Target, Thymidylate synthase complementing protein: MIKIERTSVMNFENAIRGARNPMNSWNRMDSYYDGKGNFIMGPNDLNLAQRLARAGSDHRKFIRQIFVSVDFTAPLYWWKEYDTYKVATVANSTSTMHKIASKPFELEDFSYDHMNEKALASLKATIDVLEELRQEYLETKDKTIWYSMIQLLPSNYHQMRTCTLNYETLMNIYYARRTHKLQEWHDVCDWIASLPYAKELILAVEKKPAE

Starting binder: QVSDSDLADLEDLYLRVIELAAELSKSPEDADLAAAFENRLENASGMSTEDRREMFQAMIRILEARRRRRQ

Predicted starting complex, target first:
């Protein structure tokens, strides 16, 4: 299970202006922000941006300047794969190690939406043990108890991170992960497809599978 | 004085050169030609609108002729 919140898309206008530098065509810019602060790409800018994005990696560099901030709450097994994209997020694994005892363990802190009854029963029993160890650690400050919690913590435990990505990284994720076996990647790909002009700048771009 | 219509036409010609060159660069036989035209585009910003239009139109004719030989 992945929760996707607080999406903010930035720098569209500057990215489009940069894309017009080779032709000095800034007087053709026709995009604007509406009364609610949404970026509205005009037909001249959209035609330019879409055709450049389709023409190849050398011509789509401007989408690296379109930034997205987002909060992902996701299990550790998903973060392990996300981290392969070398996104500039400090690994909060260290924060988990230092703060694992700061809050009670609850079932909602774990992904269990695809578990059968046997797995779920085992998870609930594991959570009970984690909570017992947590209370013992808080009372004793015994590092061997802390280490027992770290080693017991299952990979479906959730972490939240604030991530910043650009549209080119999101395009790479989309094409690499849209057929992935984990539902979390399908949910992320659906979110990518919902971003402003993603249809034109990310989804309409031809790319080989596995690139 | 350069009209909005003239600038729109010039931009379309520019994008067509890019698209044709990108298509041709996939073939080793045409890669040097495609690269030469893309390099010329990078150096076109100092030219007049009319000179750029004529140059882009000539490039398109050459690139389209080369593409037809592949069909």

Every structure and every effect described here was computed, the effects from scores of the modelled interfaces; none of it was measured by experiment.

## Step 1: positions 10 and 14

Q: Characterise the binding outcome of L10F + Y14L, both in the binder's helix 1.

A: Much impaired binding, by prediction. In the parent, Leu10 and Tyr14 both pack against Met23 of the target. With the pair exchanged, the model finds no placement of the binder it can trust, so there are no new contacts to read. Perhaps the two sizes cannot simply be swapped around Met23. The parent stays as it is.

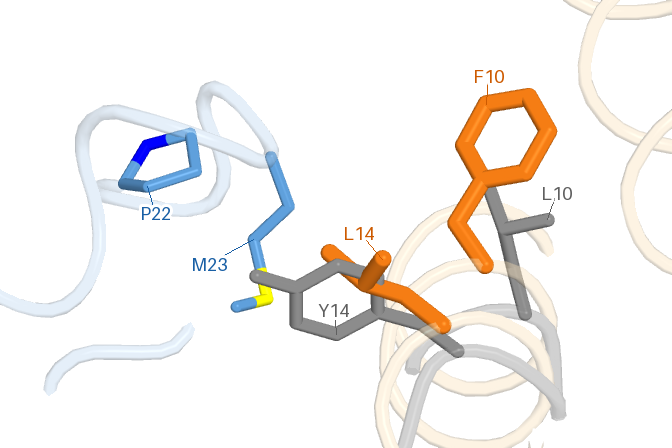
Close-up of Y14L and L10F near the target's Pro22 and Met23, with the old side chains in gray, the new ones in orange and the target's residues in blue. These views use one predicted model apiece and draw its polar contacts as dashes; the discussion ignores those that don't recur across predictions.

## Step 2: positions 18, 19 and 56

Q: If I18L + E19N + F56W went into the binder, the first two in helix 1 and the third in helix 3, would the complex be more or less stable?

A: Much less stable, the model predicts. The parent's Ile18 packs on target His59, Glu19 forms a salt bridge with target Arg51, and Phe56 packs on target Met23. The variant has no reliable pose, so its losses can't be traced one by one. One likely contributor is E19N, since neutral Asn cannot replace Glu's charge opposite Arg51. The parent is kept.

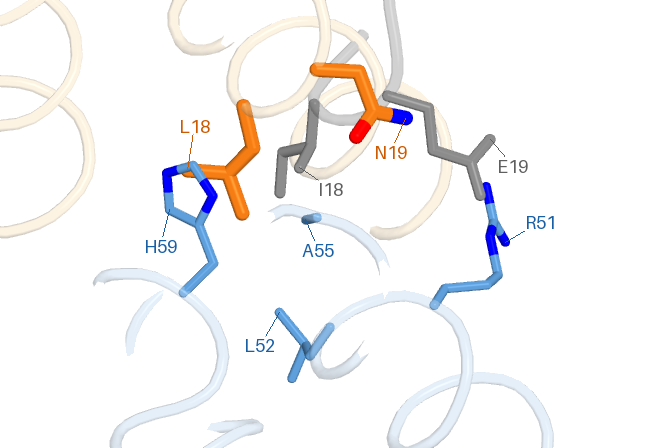
Close-up of I18L and E19N, with the target's Arg51, Leu52, Ala55 and His59.

## Step 3: positions 12, 42 and 45

Q: We are deciding which designs to keep: should the D12E + E42N + S45G variant, changed in helix 1, helix 2 and a loop, bind the target worse than the parent?

A: No, it is predicted to bind better. Glu12 keeps the salt bridge that Asp12 made with target Arg51. Asn42 only grazes target Pro22, where Glu42 had no lasting contact. Ser45 lightly touched target Pro22 and Asn24; Gly45 instead uses its backbone to hydrogen-bond with the backbone of Pro22 and with Asn24. Having no side chain, glycine may let the two chains come closer, though the three substitutions were not tested apart. All three carry forward into the new parent.

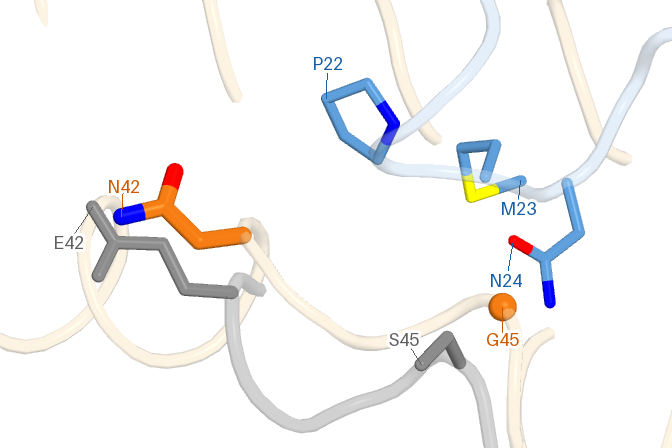
Close-up of S45G and E42N beside the target's Pro22, Met23 and Asn24.

## Step 4: positions 7, 10 and 19

Q: How would you describe the impact of L7A + L10I + E19A, all in helix 1, on binding?

A: Strongly negative, most likely. The parent's Leu7 packs on target Arg28, Leu10 on target Met23, and Glu19 pairs with target Arg51. The variant gives no dependable pose. Alanine is small and uncharged, so it probably fills less space at 7 and cannot form the salt bridge at 19. The parent is unchanged.

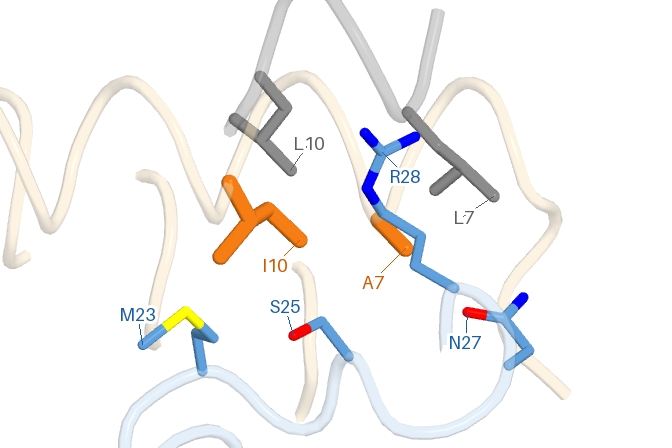
Close-up of L7A and L10I, with the target's Met23, Ser25, Asn27 and Arg28.

## Step 5: positions 8, 16 and 38

Q: Suppose A8W + R16Y (helix 1) + E38Y (helix 2) were introduced into the binder. What would happen to its binding?

A: It would probably weaken. Ala8 grazed target Arg28, but Trp8 finds no lasting contact. Residue 16 brushes target Arg51 before and after. Tyr38 still packs on target His59 but loses Glu38's hydrogen bond to it, while also removing a negative charge that sat close to target Asp58. Elsewhere, binder Asp9 gains a salt bridge with Arg28 and Glu12 a hydrogen bond to Asn47, while Leu7 stops packing on Arg28. These mixed changes do not settle the cause. The parent remains.

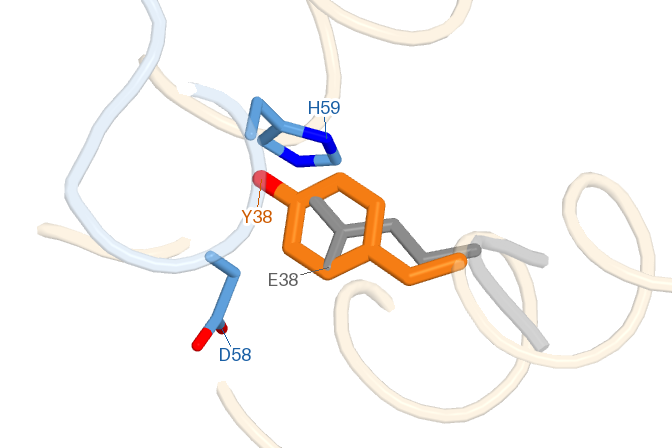
Close-up of E38Y next to the target's Asp58 and His59.

## Step 6: positions 7, 10 and 18

Q: What is the expected binding outcome of L7M + L10I + I18Y, all in helix 1?

A: Probably much diminished binding. Met7 still packs on target Arg28 and adds Ser25, but Ile10 loses the hold Leu10 had on target Met23. Tyr18 leaves His59 for target Leu52, Ala55 and Gly56, and hydrogen-bonds to the backbone of Arg60. The whole binder shifts, and Arg52 and Phe56 in helix 3 lose their contacts with Met23. Tyrosine's bulk may contribute to that shift. The parent holds.

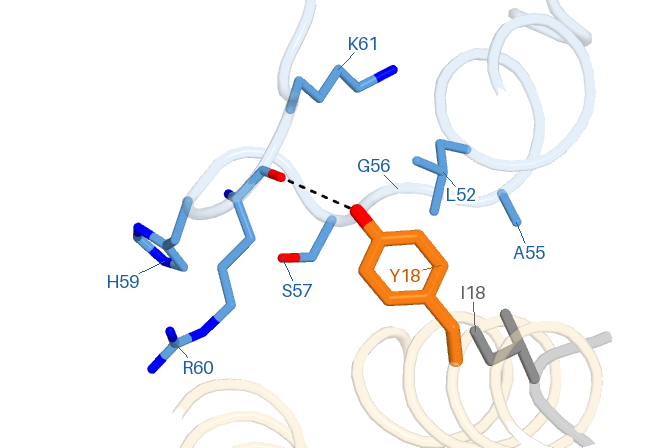
Close-up of I18Y among target residues including Leu52, Ala55, Gly56, His59 and Arg60.

## Step 7: positions 10, 15 and 18

Q: Characterise the binding outcome of L10V + L15I + I18T, again all in helix 1.

A: Severely impaired binding, according to the prediction. Val10 has no lasting contact, whereas Leu10 packed on target Met23. Ile15 keeps target Leu48 and Arg51 but gives up Leu52, and Thr18 still packs on His59. The pose moves, costing Phe56 its packing on Met23 and Gly45 its hydrogen bond to Asn24. Shorter Val probably reaches Met23 less well. The parent stands.

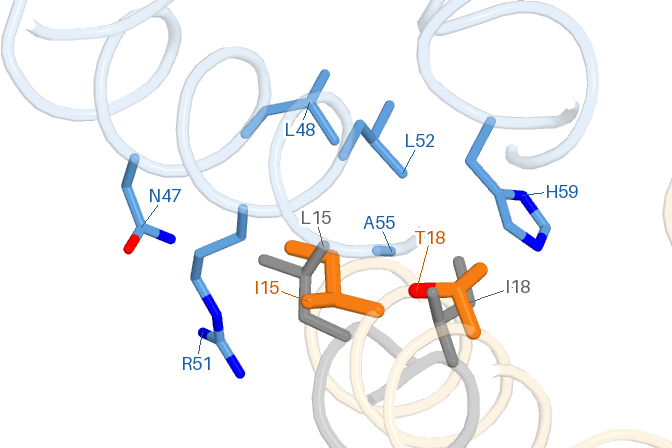
Close-up of L15I and I18T, with target residues including Leu48, Arg51, Leu52 and His59.

## Step 8: positions 7, 11 and 38

Q: If L7Q + E11D (helix 1) + E38Y (helix 2) went into the binder, would the complex with the target be more or less stable?

A: Much less stable, as modelled. Yet many local contacts survive: Gln7 packs on target Ser25, Asn27 and Arg28; Asp11 keeps Glu11's salt bridges with Arg20 and Arg28; Tyr38 packs on Asp58 and His59 and hydrogen-bonds to His59. The losses lie elsewhere, with Phe56 off Met23 and Gly45 no longer bonded to Asn24. The contacts alone don't explain so large a drop. The parent is retained.

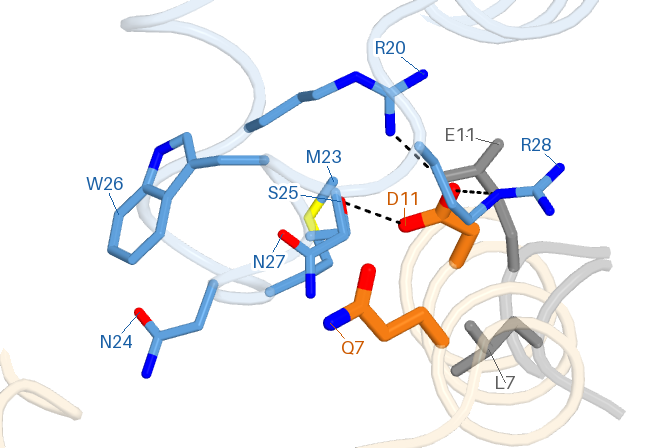
Close-up of E11D and L7Q, with target residues including Arg20, Ser25, Asn27 and Arg28.

## Step 9: positions 14 and 56

Q: May I ask whether the Y14V + F56L variant, changed in helix 1 and helix 3, should bind the target worse than the parent?

A: Yes, far worse, by prediction. Val14 still packs on target Met23, but Leu56 does not make the contact Phe56 had there. Leu10 also loses Met23, although Leu15 gains it, and Gly45's hydrogen bond to Asn24 disappears. Valine is smaller than tyrosine and lacks its ring, which may leave Met23 less well covered. The parent is not replaced.

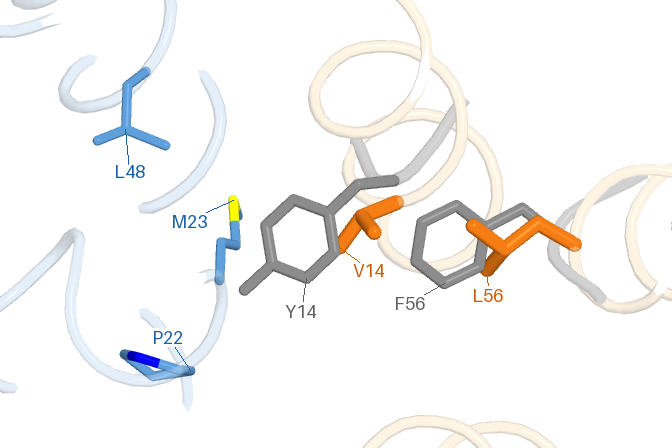
Close-up of Y14V and F56L around the target's Pro22, Met23 and Leu48.

## Step 10: positions 8, 11 and 15

Q: How would you describe the impact of A8S + E11R + L15F, all in helix 1, on binding?

A: Strongly negative, most likely. The parent's Glu11 makes salt bridges with target Arg20 and Arg28, Leu15 packs on Leu48, Arg51 and Leu52, and Ala8 only grazes Arg28. No trustworthy pose emerges for the variant. Arg11 would put a positive charge where the target already has two, a likely source of repulsion. The parent carries on.

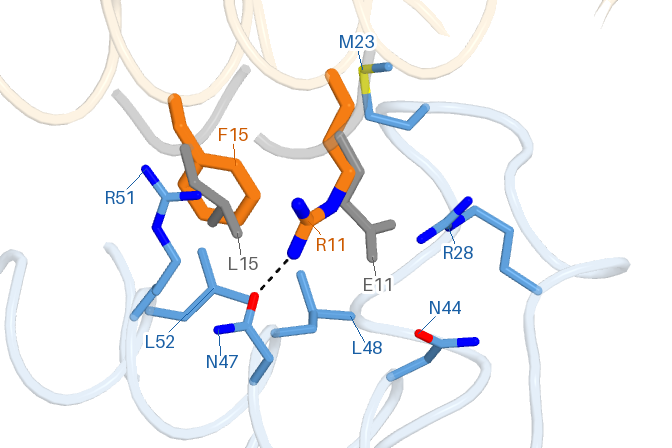
Close-up of E11R and L15F, with target residues including Arg28, Leu48, Arg51 and Leu52.

## Step 11: positions 38, 52 and 56

Q: Suppose E38S (helix 2) + R52K + F56I (both helix 3) were introduced into the binder. What would happen to its binding?

A: It would likely improve. Ser38 keeps the hydrogen bond to target His59 without Glu38's negative charge near Asp58. Arg52 bonded to the backbone of target Met23; Lys52 does so too, adds the backbone of Pro22 and Asn24, and packs on Met23. Ile56 still packs on Met23, as Phe56 did. Lys52's wider set of contacts may account for part of the gain, but the three came together. All three join the parent.

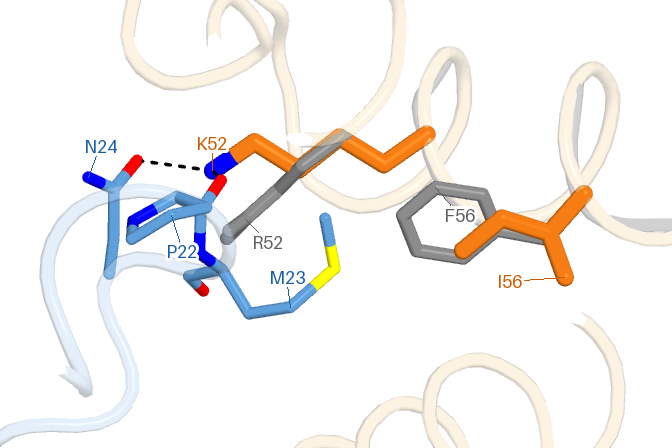
Close-up of R52K and F56I at the target's Pro22, Met23 and Asn24, with the old binder laid onto the new pose.

## Step 12: positions 4, 11 and 52

Q: What is the expected binding outcome of D4N + E11R (helix 1) + K52L (helix 3)?

A: Probably greatly diminished binding. In the parent, Asp4 pairs with target Arg28, Glu11 with Arg20 and Arg28, and Lys52 hydrogen-bonds to the Pro22–Asn24 stretch. The variant has no credible pose. All three substitutions remove or reverse a charge, and Leu52's side chain cannot hydrogen-bond, so lost polar contacts are a reasonable suspicion. The parent stays put.

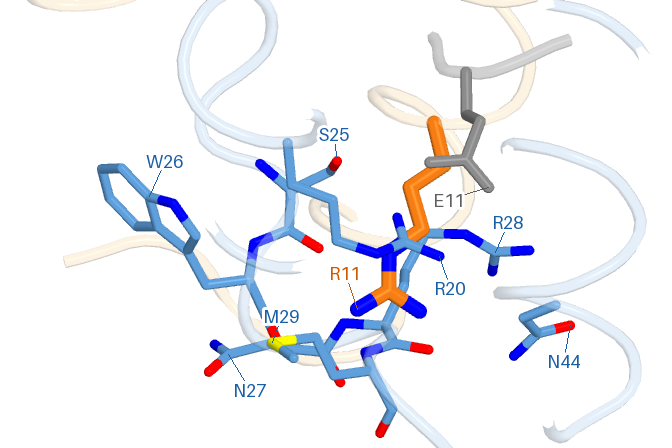
Close-up of E11R, laid onto the earlier design's pose, with target residues including Arg20, Ser25 and Arg28.

## Step 13: positions 16 and 18

Q: Characterise the binding outcome of R16E + I18V, both in helix 1.

A: Improved binding, the model predicts. Residue 16 still only brushes target Arg51, but its charge now opposes arginine's instead of matching it, which may help. Val18 keeps Ile18's packing on target His59 and adds Leu52. In helix 2, Ser38 now also packs on Asp58. Neither substitution was tried alone, so the credit is shared. Both enter the new parent.

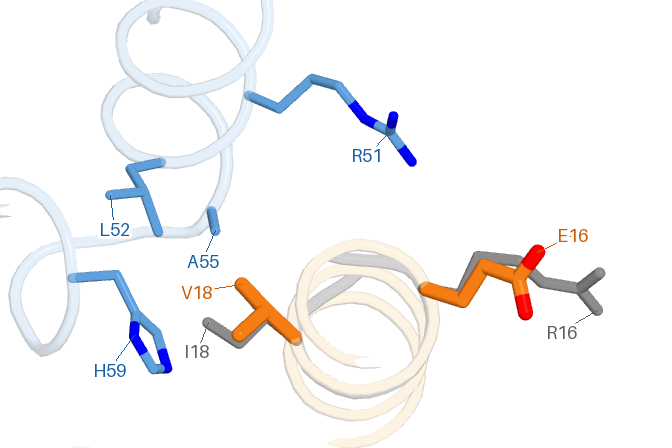
Close-up of I18V and R16E, with the target's Arg51, Leu52, Ala55 and His59.

## Step 14: positions 14, 35 and 38

Q: If Y14I (helix 1) + A35H + S38N (both helix 2) went into the binder, would the complex be more or less stable?

A: Much less stable, by prediction. The parent's Tyr14 packs on target Met23 and Leu52, Ala35 grazes Asp58, and Ser38 packs on Asp58 and His59 and hydrogen-bonds to His59. The variant yields no pose worth reading. Ile14 lacks the aromatic ring, which may matter beside Met23. The parent is untouched.

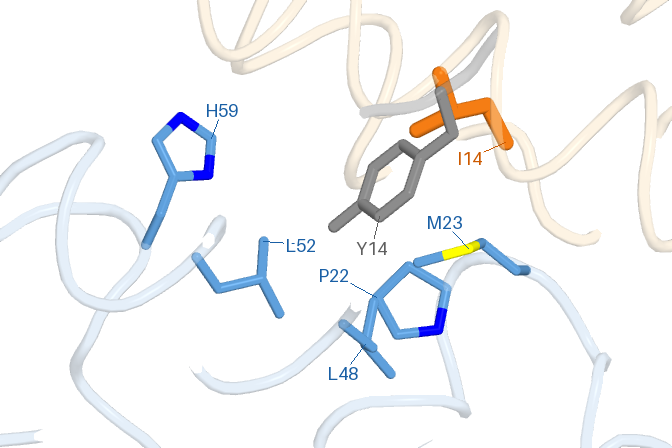
Close-up of Y14I, with target residues including Met23, Leu48 and Leu52.

## Step 15: positions 7, 10 and 22

Q: Should the L7D + L10F + A22F variant, changed only in helix 1, bind the target worse than the parent?

A: Yes, far worse, as computed. Locally little seems lost: Asp7 still packs on target Arg28 and gains a hydrogen bond to Asn27, Phe10 still packs on Met23, and Phe22 packs on Ala55 and Gly56. But the binder shifts, so Tyr14 loses Leu52 and Ser38 loses Asp58 and His59. The two bulky phenylalanines may force that movement. The parent survives.

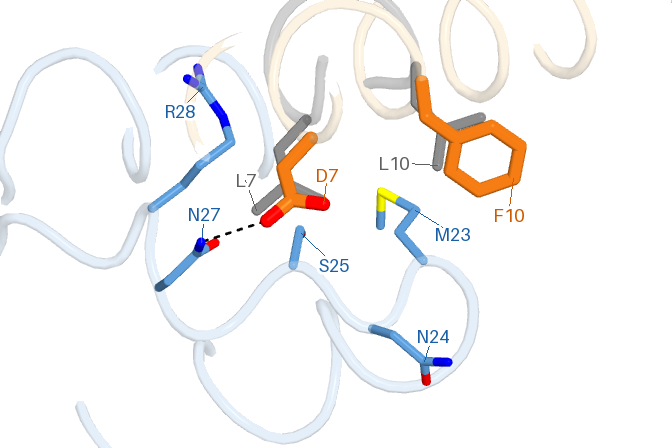
Close-up of L7D and L10F, with target residues including Met23, Asn27 and Arg28.

## Step 16: positions 14, 39 and 44

Q: How would you describe the impact of Y14W (helix 1) + N39R (helix 2) + A44P (loop) on binding?

A: Negative, most likely. Trp14 covers more of the target than Tyr14, reaching Pro22 and Leu48 as well as Met23 and Leu52, and Pro44 packs on Pro22. Residue 39 has no lasting contact either way. Against that, Gly45 loses its hydrogen bond to Asn24, and Lys52 loses those to Asn24 and the Met23 backbone. Trp's extra size may disturb this polar network. The parent is kept.

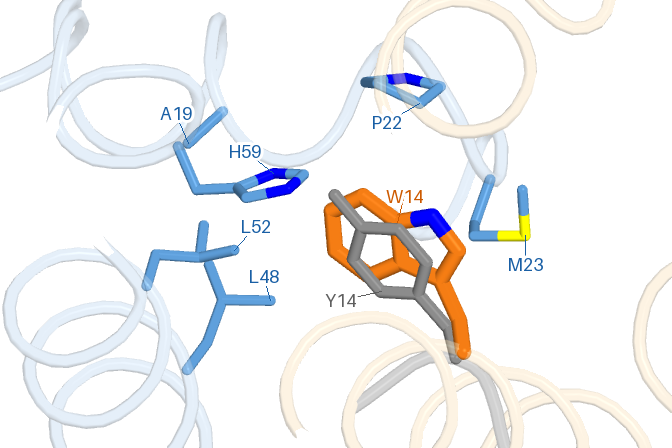
Close-up of Y14W, with target residues including Pro22, Met23, Leu48 and Leu52.

## The overall best

The best design is the parent set at step 13, predicted to bind far better than the start. It carries D12E + R16E + I18V + E38S + E42N + S45G + R52K + F56I.

Final binder: QVSDSDLADLEELYLEVVELAAELSKSPEDADLAAAFSNRLNNAGGMSTEDKREMIQAMIRILEARRRRRQ

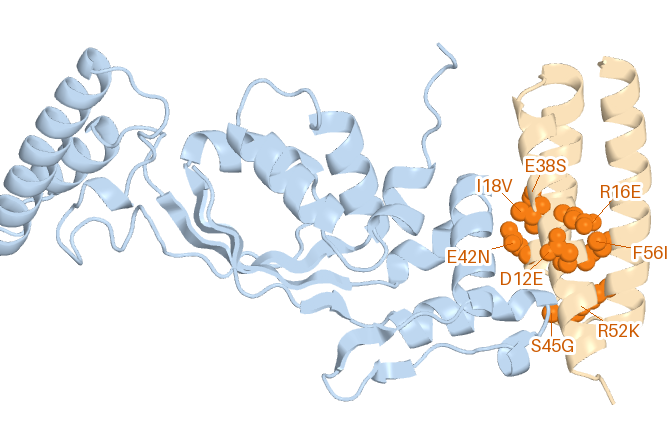
The whole final complex, with the target in pale blue, the binder in pale orange and the side chains that differ from the start as orange spheres.

## What this target wants from a binder

The predictions favor a helix 1 with an apolar face and acidic neighbors. Leu10, Tyr14 and Leu15 cover target Met23, Leu48 and Leu52, and every replacement tried there came out worse, always in company. Leu7 beside Arg28 follows the same pattern. Position 18 seems to want a compact, apolar side chain: Val is in the best design, while Leu, Tyr and Thr appeared only in losing sets.

The target's Arg20, Arg28 and Arg51 call for acids, met by Glu11, Glu12 and Glu19. Avoid Arg at 11, and be wary of neutral residues at 19.

Around Met23, the predictions favor Lys52, with its hydrogen bonds to the loop, and Ile56; Leu did poorly at both positions. Gly45 suits close backbone contact with Asn24. Near Asp58 and His59, small Ser38 fared better than Tyr or Asn. Added bulk at 8, 14 or 22 is a risk. Since substitutions were always grouped, these are leanings, not proofs.